Client: The target is the SOUL heme-binding protein from Chlamydomonas: MMLPNSNEADPIFPPYTVVSKNADYALRLYDVFPVVEMDYGRREEGYASLGSYFDGSNDAGEKFAYSQPVVMEYHPDGRKVMQMYVGARRGQEAAAASGAKPPPVSSLPAPSEPGVRLNVSGGELVAVAQFDGFITPTSAEAVRRRLAACLARDGLKTADTDGEGGRFRCSQYGAVYQLGPRLNELLLRVKL

The starting minibinder is: GYSEEEKEEIKRRIKLEIVNTYSEDDGSVEEQAAKMSDAEFLKLAKIMRFPLGPAFLELVKEVL

Folding the sequences together gives this model.
């Protein structure tokens, strides 16, 4: 691999516990965590505007630790929301990796970019199926159907928000973890 | 340092990752990447550096 490893500033990740895992999917119980998010038309809009928050585009000029994944939330009305985890101020990555709690959303500075907002995510049980290649309408729908079928096989139900014809989420991880396919995840909230 | 052949290969791979990151079309990634100019490559790579960190942008500058 000629591309650099992302480990120069290791990314931080939203906190979760793996409840169970099989060959087809994992169940993750996510803690509550803060995000910056925005509605977007094209992905580069979201990467640019949300990414700028981490580089100081906020009312305190504070910089934040880069995180993974980037989450795209697809709604049945066609609305798309991009979200990025705000887990630590820049320089505090090691503490976050060692289990330090993320800052409360109320302590985070207000975004400066139009359309960028703070929000809270997590506090949910999520079924996760990995896939490689692109996240496109076709590939995402194929994975969603497969994951839903696996959940039904195992007697699990998606939450009403994430049922057939509902919303779903895709996670996009950095491309440099290995040669070849991109790591993506399809996420469906599971009813407890 | 990288040879000129290595720089071209690195640039090609990064262009593929840029298209893979941003495109929501079912069309060919290779065709989209091949059409990307050096100016567009630099512009989009700057936006993409967030997932990969500052060292990525330095690599992009080196291979242009």

Consultant: Every structure and binding effect discussed here is inferred by computation, not observed.

Client: Does the Y22F+F50V+P51F variant gain or lose affinity compared with the starting sequence?

Consultant: It gains a great deal of predicted affinity and becomes the parent sequence. The start has no reliably modelled placement on the target. Now Phe22, in the binder's first helix, rests against target Arg43, Glu44 and Tyr47. In the third helix, Val50 meets target Gly51, Tyr66 and Met84, while Phe51 lies among target Tyr47, Gln68, Val70 and Gln172 to Gly174, with a backbone hydrogen bond to Gln68. These side chains plausibly form a hydrophobic anchor, though their separate contributions are unknown.

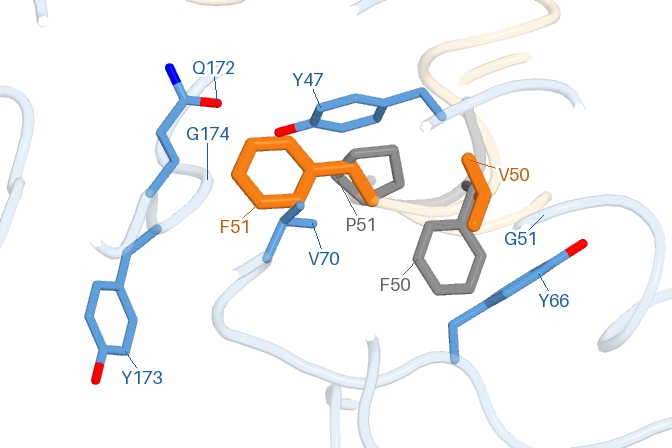
F50V and P51F near target Tyr47, Tyr66 and Tyr173, with old side chains gray, new ones orange and target residues blue. Here and below, any dashes link polar atoms that lie close in one sampled model; the description keeps to bonds found in a majority of the models.

Client: How does R13W+V50L alter recognition of the target?

Consultant: Predicted recognition worsens, so the parent sequence stays. Trp13 keeps arginine's contacts with target Leu3 and Leu179 and adds Val176. Leu50 gains target Ala48 and a backbone hydrogen bond with Tyr66, but loses valine's packing against Tyr66 and Met84. The longer side chain may fit less snugly, although either change could be responsible.

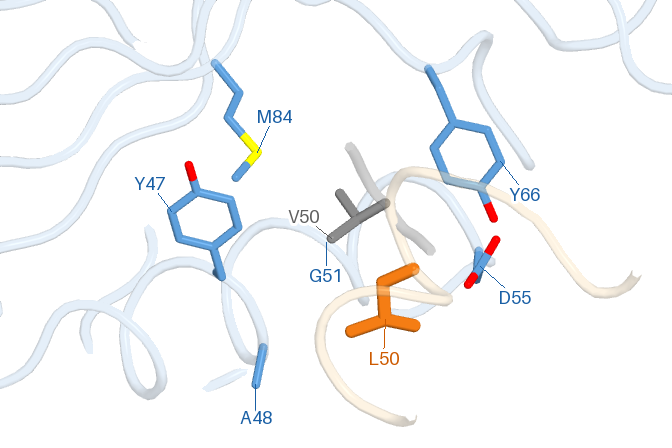
V50L beside target Ala48, Gly51, Tyr66 and Met84.

Client: With G27L+R49Y, would the complex be more or less stable?

Consultant: Less stable, by prediction, and neither change is kept. Binder loop position 27 only grazes target Phe134 with either residue. Arg49 forms a salt bridge with target Asp55, whereas neutral Tyr49 merely brushes Tyr66. Binder Phe51 also loses its hydrogen bond to Gln68 and its contact with Gln172. The missing charge pair and disturbed anchor are plausible causes.

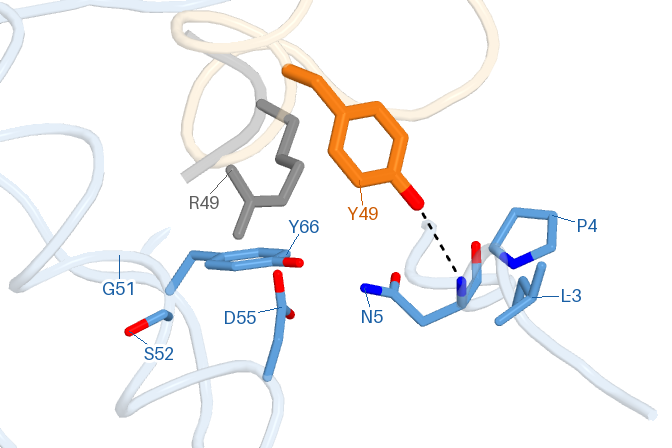
R49Y near target Asp55 and Tyr66.

Client: What is your verdict on P54E: a help, a hindrance or neither?

Consultant: A predicted help, and it joins the parent sequence. In the binder's fourth helix, Pro54 leans on target Tyr66. Glu54 instead touches target Glu8 and makes a backbone hydrogen bond with it. Two glutamates repel, so the benefit may lie in the backbone, since proline has no amide hydrogen to donate.

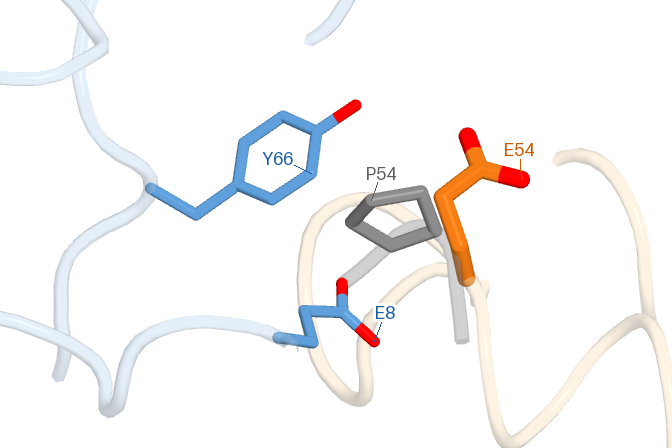
P54E with target Glu8 and Tyr66.

Client: What's the likely effect of F22Y+F51P?

Consultant: Likely a large loss in binding, so both reversions are dropped. Tyr22 touches the same target residues as Phe22. Pro51, however, retains only target Tyr47 and the backbone bond to Gln68, giving up the broad surface that phenylalanine covers. That points toward the missing ring, without clearing Tyr22.

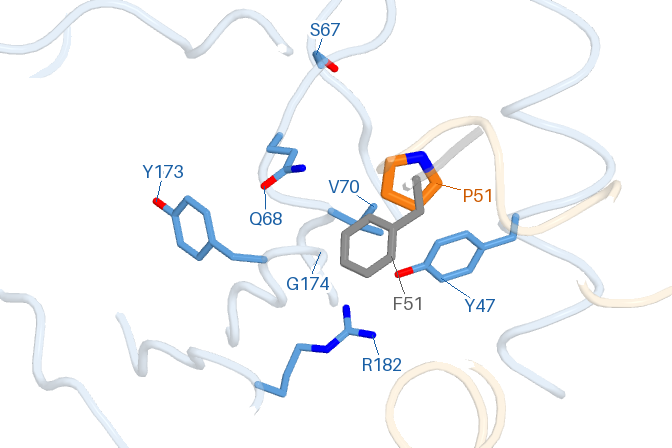
F51P among target Tyr47, Gln68, Val70 and Tyr173.

Client: Does E17M+L59I gain or lose affinity?

Consultant: It loses predicted affinity and is set aside. Glu17, in the binder's first helix, forms a salt bridge with target Arg182, while uncharged Met17 only skims Arg182 and Val176. In the fourth helix, Leu59 touches target Leu3 and Pro4, but Ile59 reaches only Pro4. Either loss could matter.

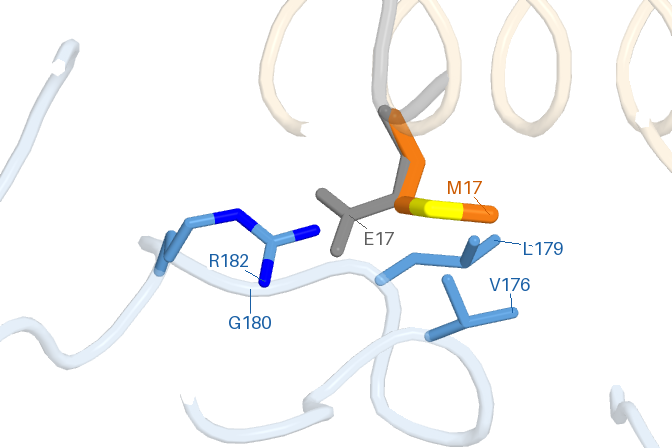
E17M near target Val176 and Arg182.

Client: What does N20E+V29P do to recognition?

Consultant: Recognition is predicted to improve, and both changes enter the parent sequence. Binder positions 20 and 29 lie against target Phe134 before and after, and a few contacts elsewhere disappear, so the contacts don't explain the gain. Proline might steady the start of the second helix, but that is conjecture.

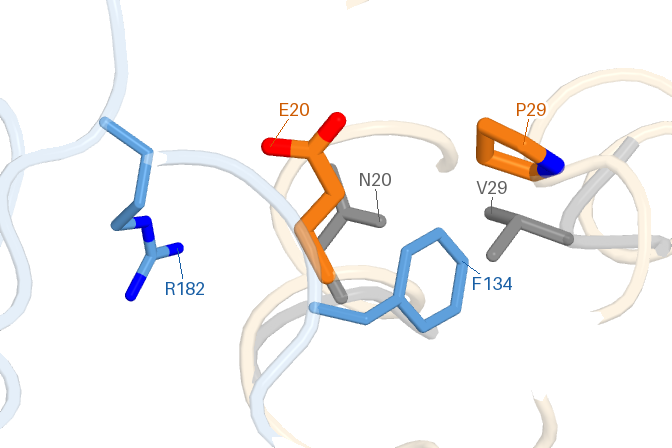
N20E and V29P with target Phe134 and Arg182.

Client: Would V50I+E54N make the complex more or less stable?

Consultant: Less stable in the model, so the parent sequence stands. Ile50 keeps valine's partners and adds target Tyr47. Asn54 preserves the backbone bond with target Glu8 but lacks the hydrogen bond to Tyr66 that Glu54 makes in the current parent sequence. That loss, or crowding from isoleucine's extra carbon, could be the cost.

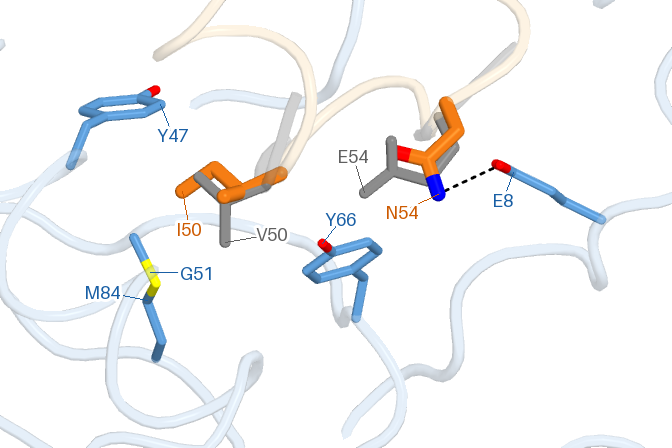
V50I and E54N near target Glu8, Tyr47, Tyr66 and Met84.

Client: Is M48L a help, a hindrance or neither?

Consultant: Neither, really, according to the prediction, and it isn't adopted. Met48, in the binder's third helix, has no lasting contact with the target, while Leu48 reaches target Tyr47. An extra hydrophobic contact need not bring a gain.

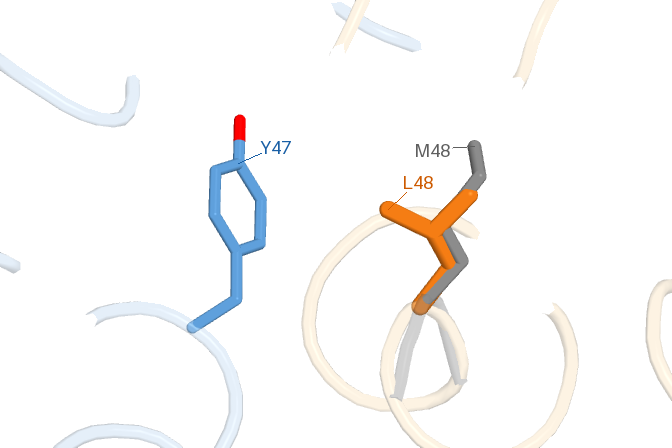
M48L beside target Tyr47.

Client: What should I expect from K46E?

Consultant: Likely no real change in binding, and Lys46 stays. Neither residue at this third-helix position engages the target consistently, which probably explains why reversing the charge is tolerated.

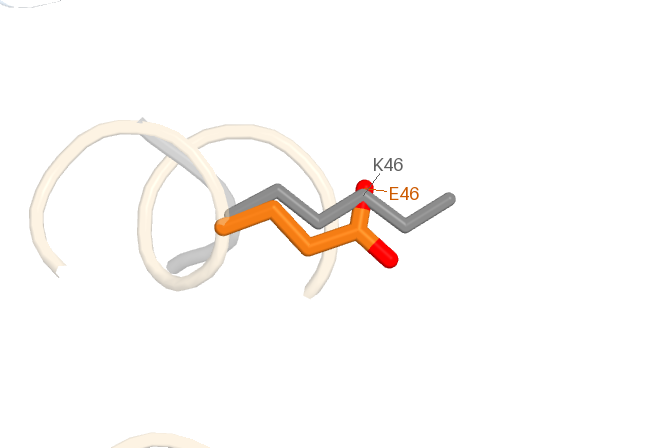
K46E, with no target residue close enough to be drawn.

Client: Does affinity rise or fall with D26L+V50E+F56W?

Consultant: Predicted affinity falls sharply, and the variant is discarded. Binder loop residue Asp26 hydrogen-bonds to target Thr136 and Thr138, which leucine's side chain cannot do. Glu50 keeps target Tyr66 but loses Gly51 and Met84, bringing a charge to a largely nonpolar site. Phe56 hardly reaches target Tyr177, whereas Trp56 contacts Leu3, Pro4 and Val176. Any benefit there seems outweighed by the other changes.

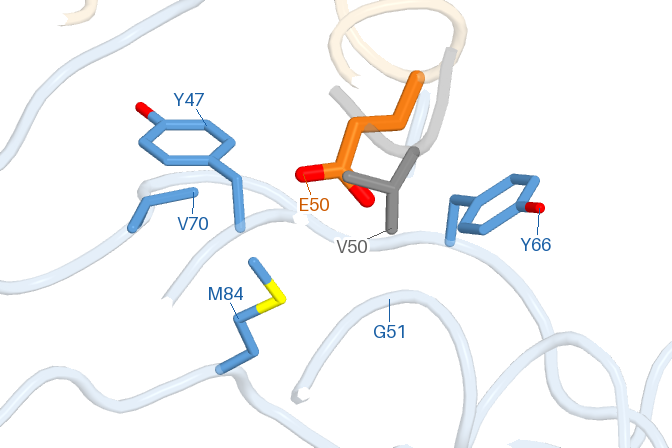
V50E near target Gly51, Tyr66 and Met84.

Client: How does D26E+V50P affect recognition?

Consultant: It worsens in the prediction, leaving the parent sequence unchanged. Glu26 preserves the hydrogen bonds to both target threonines. Pro50 touches target Gly51 and Tyr66 but not Met84, and may strain the binder's third helix, making it the likelier cause.

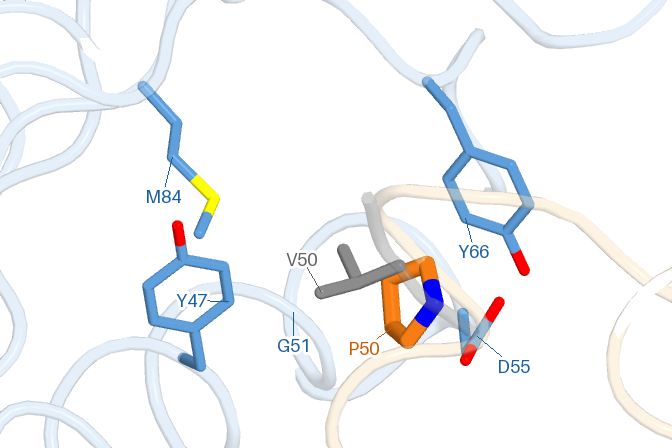
V50P near target Gly51, Tyr66 and Met84.

Client: Is the complex more or less stable with F22Y+V50A?

Consultant: Far less stable, as modelled, so neither is retained. Tyr22 touches only target Glu44, losing Arg43 and Tyr47, perhaps because its hydroxyl is awkward to accommodate. Ala50 appears too short to reach target Met84. Two parts of the anchor thin out together.

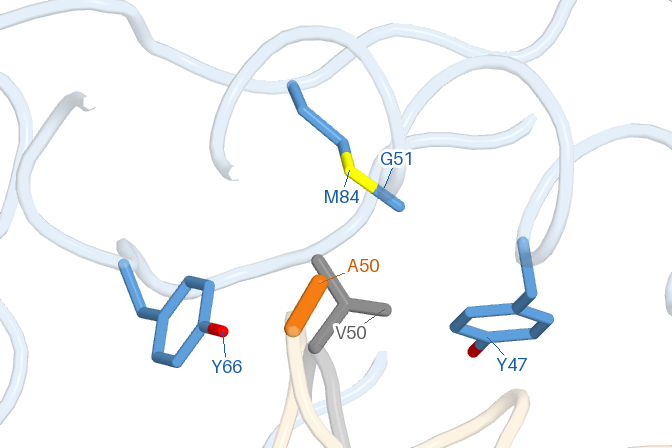
V50A with target Tyr47, Gly51, Tyr66 and Met84.

Client: And your verdict on I47E+V50F?

Consultant: A predicted hindrance, so it goes no further. Binder Ile47 lies against target Tyr47 and Ala48, while glutamate keeps only Ala48. Phe50 trades target Gly51 for Phe54, Ser67 and Val70, but neighbouring binder Phe51 loses its bond to Gln68, and binder Leu52 leaves Gly174. The bulky ring may displace its neighbours, and the new charge may also cost something.

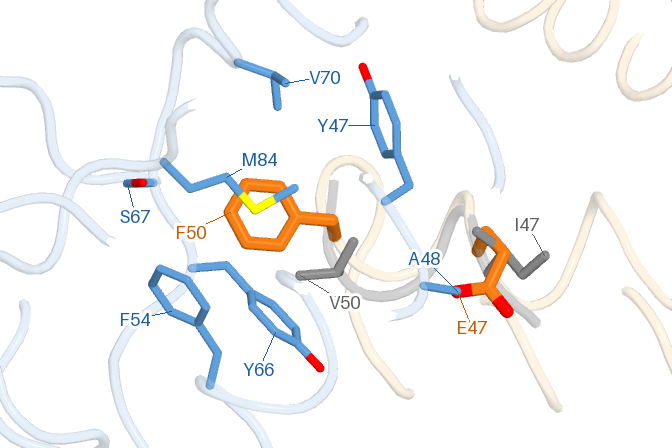
V50F and I47E among target Tyr47, Ala48, Phe54, Tyr66 and Met84.

Client: What's the likely effect of D26E+F41L?

Consultant: Likely a gain in binding, and this becomes the parent sequence. Glu26 keeps aspartate's hydrogen bonds to target Thr136 and Thr138 and adds one to the Thr138 backbone, perhaps through its longer reach. Binder position 41 has no persistent target contact with either residue, though it could act through the fold. Binder Val50 also picks up target Phe54. Neither change can be credited alone.

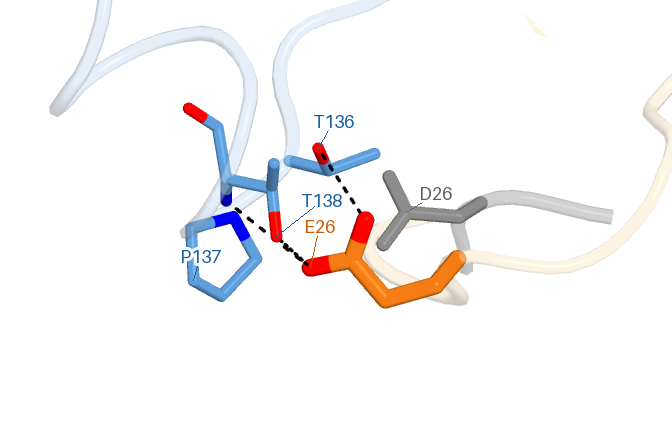
D26E beside target Thr136, Pro137 and Thr138.

Client: Does T21E+F22Y gain or lose affinity?

Consultant: It loses much of its predicted affinity and is not kept. Binder Thr21 touches target Tyr47 and hydrogen-bonds with Arg43, Gln172 and Arg182. Glu21 gains a salt bridge with Arg182 and a bond to the Ala175 backbone, but gives up Gln172 and Tyr47. Tyr22 again holds only target Glu44, and binder Ser23 loses its backbone bond with Arg43. The new polar contacts apparently cannot offset the loosening of this stretch.

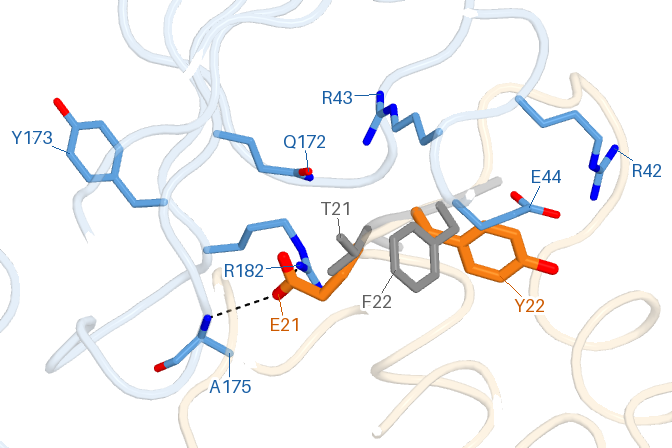
T21E and F22Y near target Arg43, Glu44, Gln172 and Arg182.

Client: Which design comes out best overall?

Consultant: The one carrying N20E+Y22F+D26E+V29P+F41L+F50V+P51F+P54E. It has a confidently modelled interface and is predicted to bind far better than the start.

Its sequence is: GYSEEEKEEIKRRIKLEIVETFSEDEGSPEEQAAKMSDAELLKLAKIMRVFLGEAFLELVKEVL

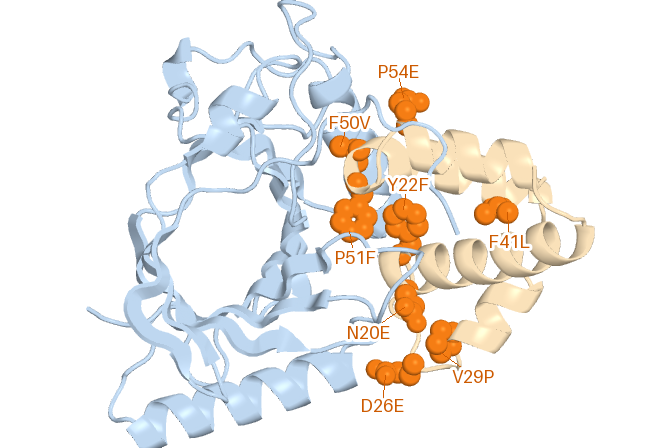
The final complex, with the target pale blue, the binder pale orange and side chains that differ from the start as orange spheres.

Client: So what does this target want from a binder?

Consultant: The predictions favor a hydrophobic anchor around target Tyr47: binder Phe22 and Ile47, Phe51 spreading toward target Val70 and Tyr173, and compact Val50 against target Gly51, Tyr66 and Met84. Every variant replacing Val50 or restoring Tyr22 fares worse, though each carries other changes too.

Around that anchor, they favor polar partners: binder Glu17 for target Arg182, Glu24 for Arg43 and Lys80, Arg49 for Asp55, and Thr21 for its hydrogen-bond network. They also favor a carboxylate at binder position 26 for target Thr136 and Thr138, and glutamate over proline at position 54, near target Glu8. Binder positions 46 and 48 tolerate the changes tried.

They argue against proline at binder position 51, charge or extra bulk at 50, and exchanging salt bridges or hydrogen bonds for loose hydrophobic contact.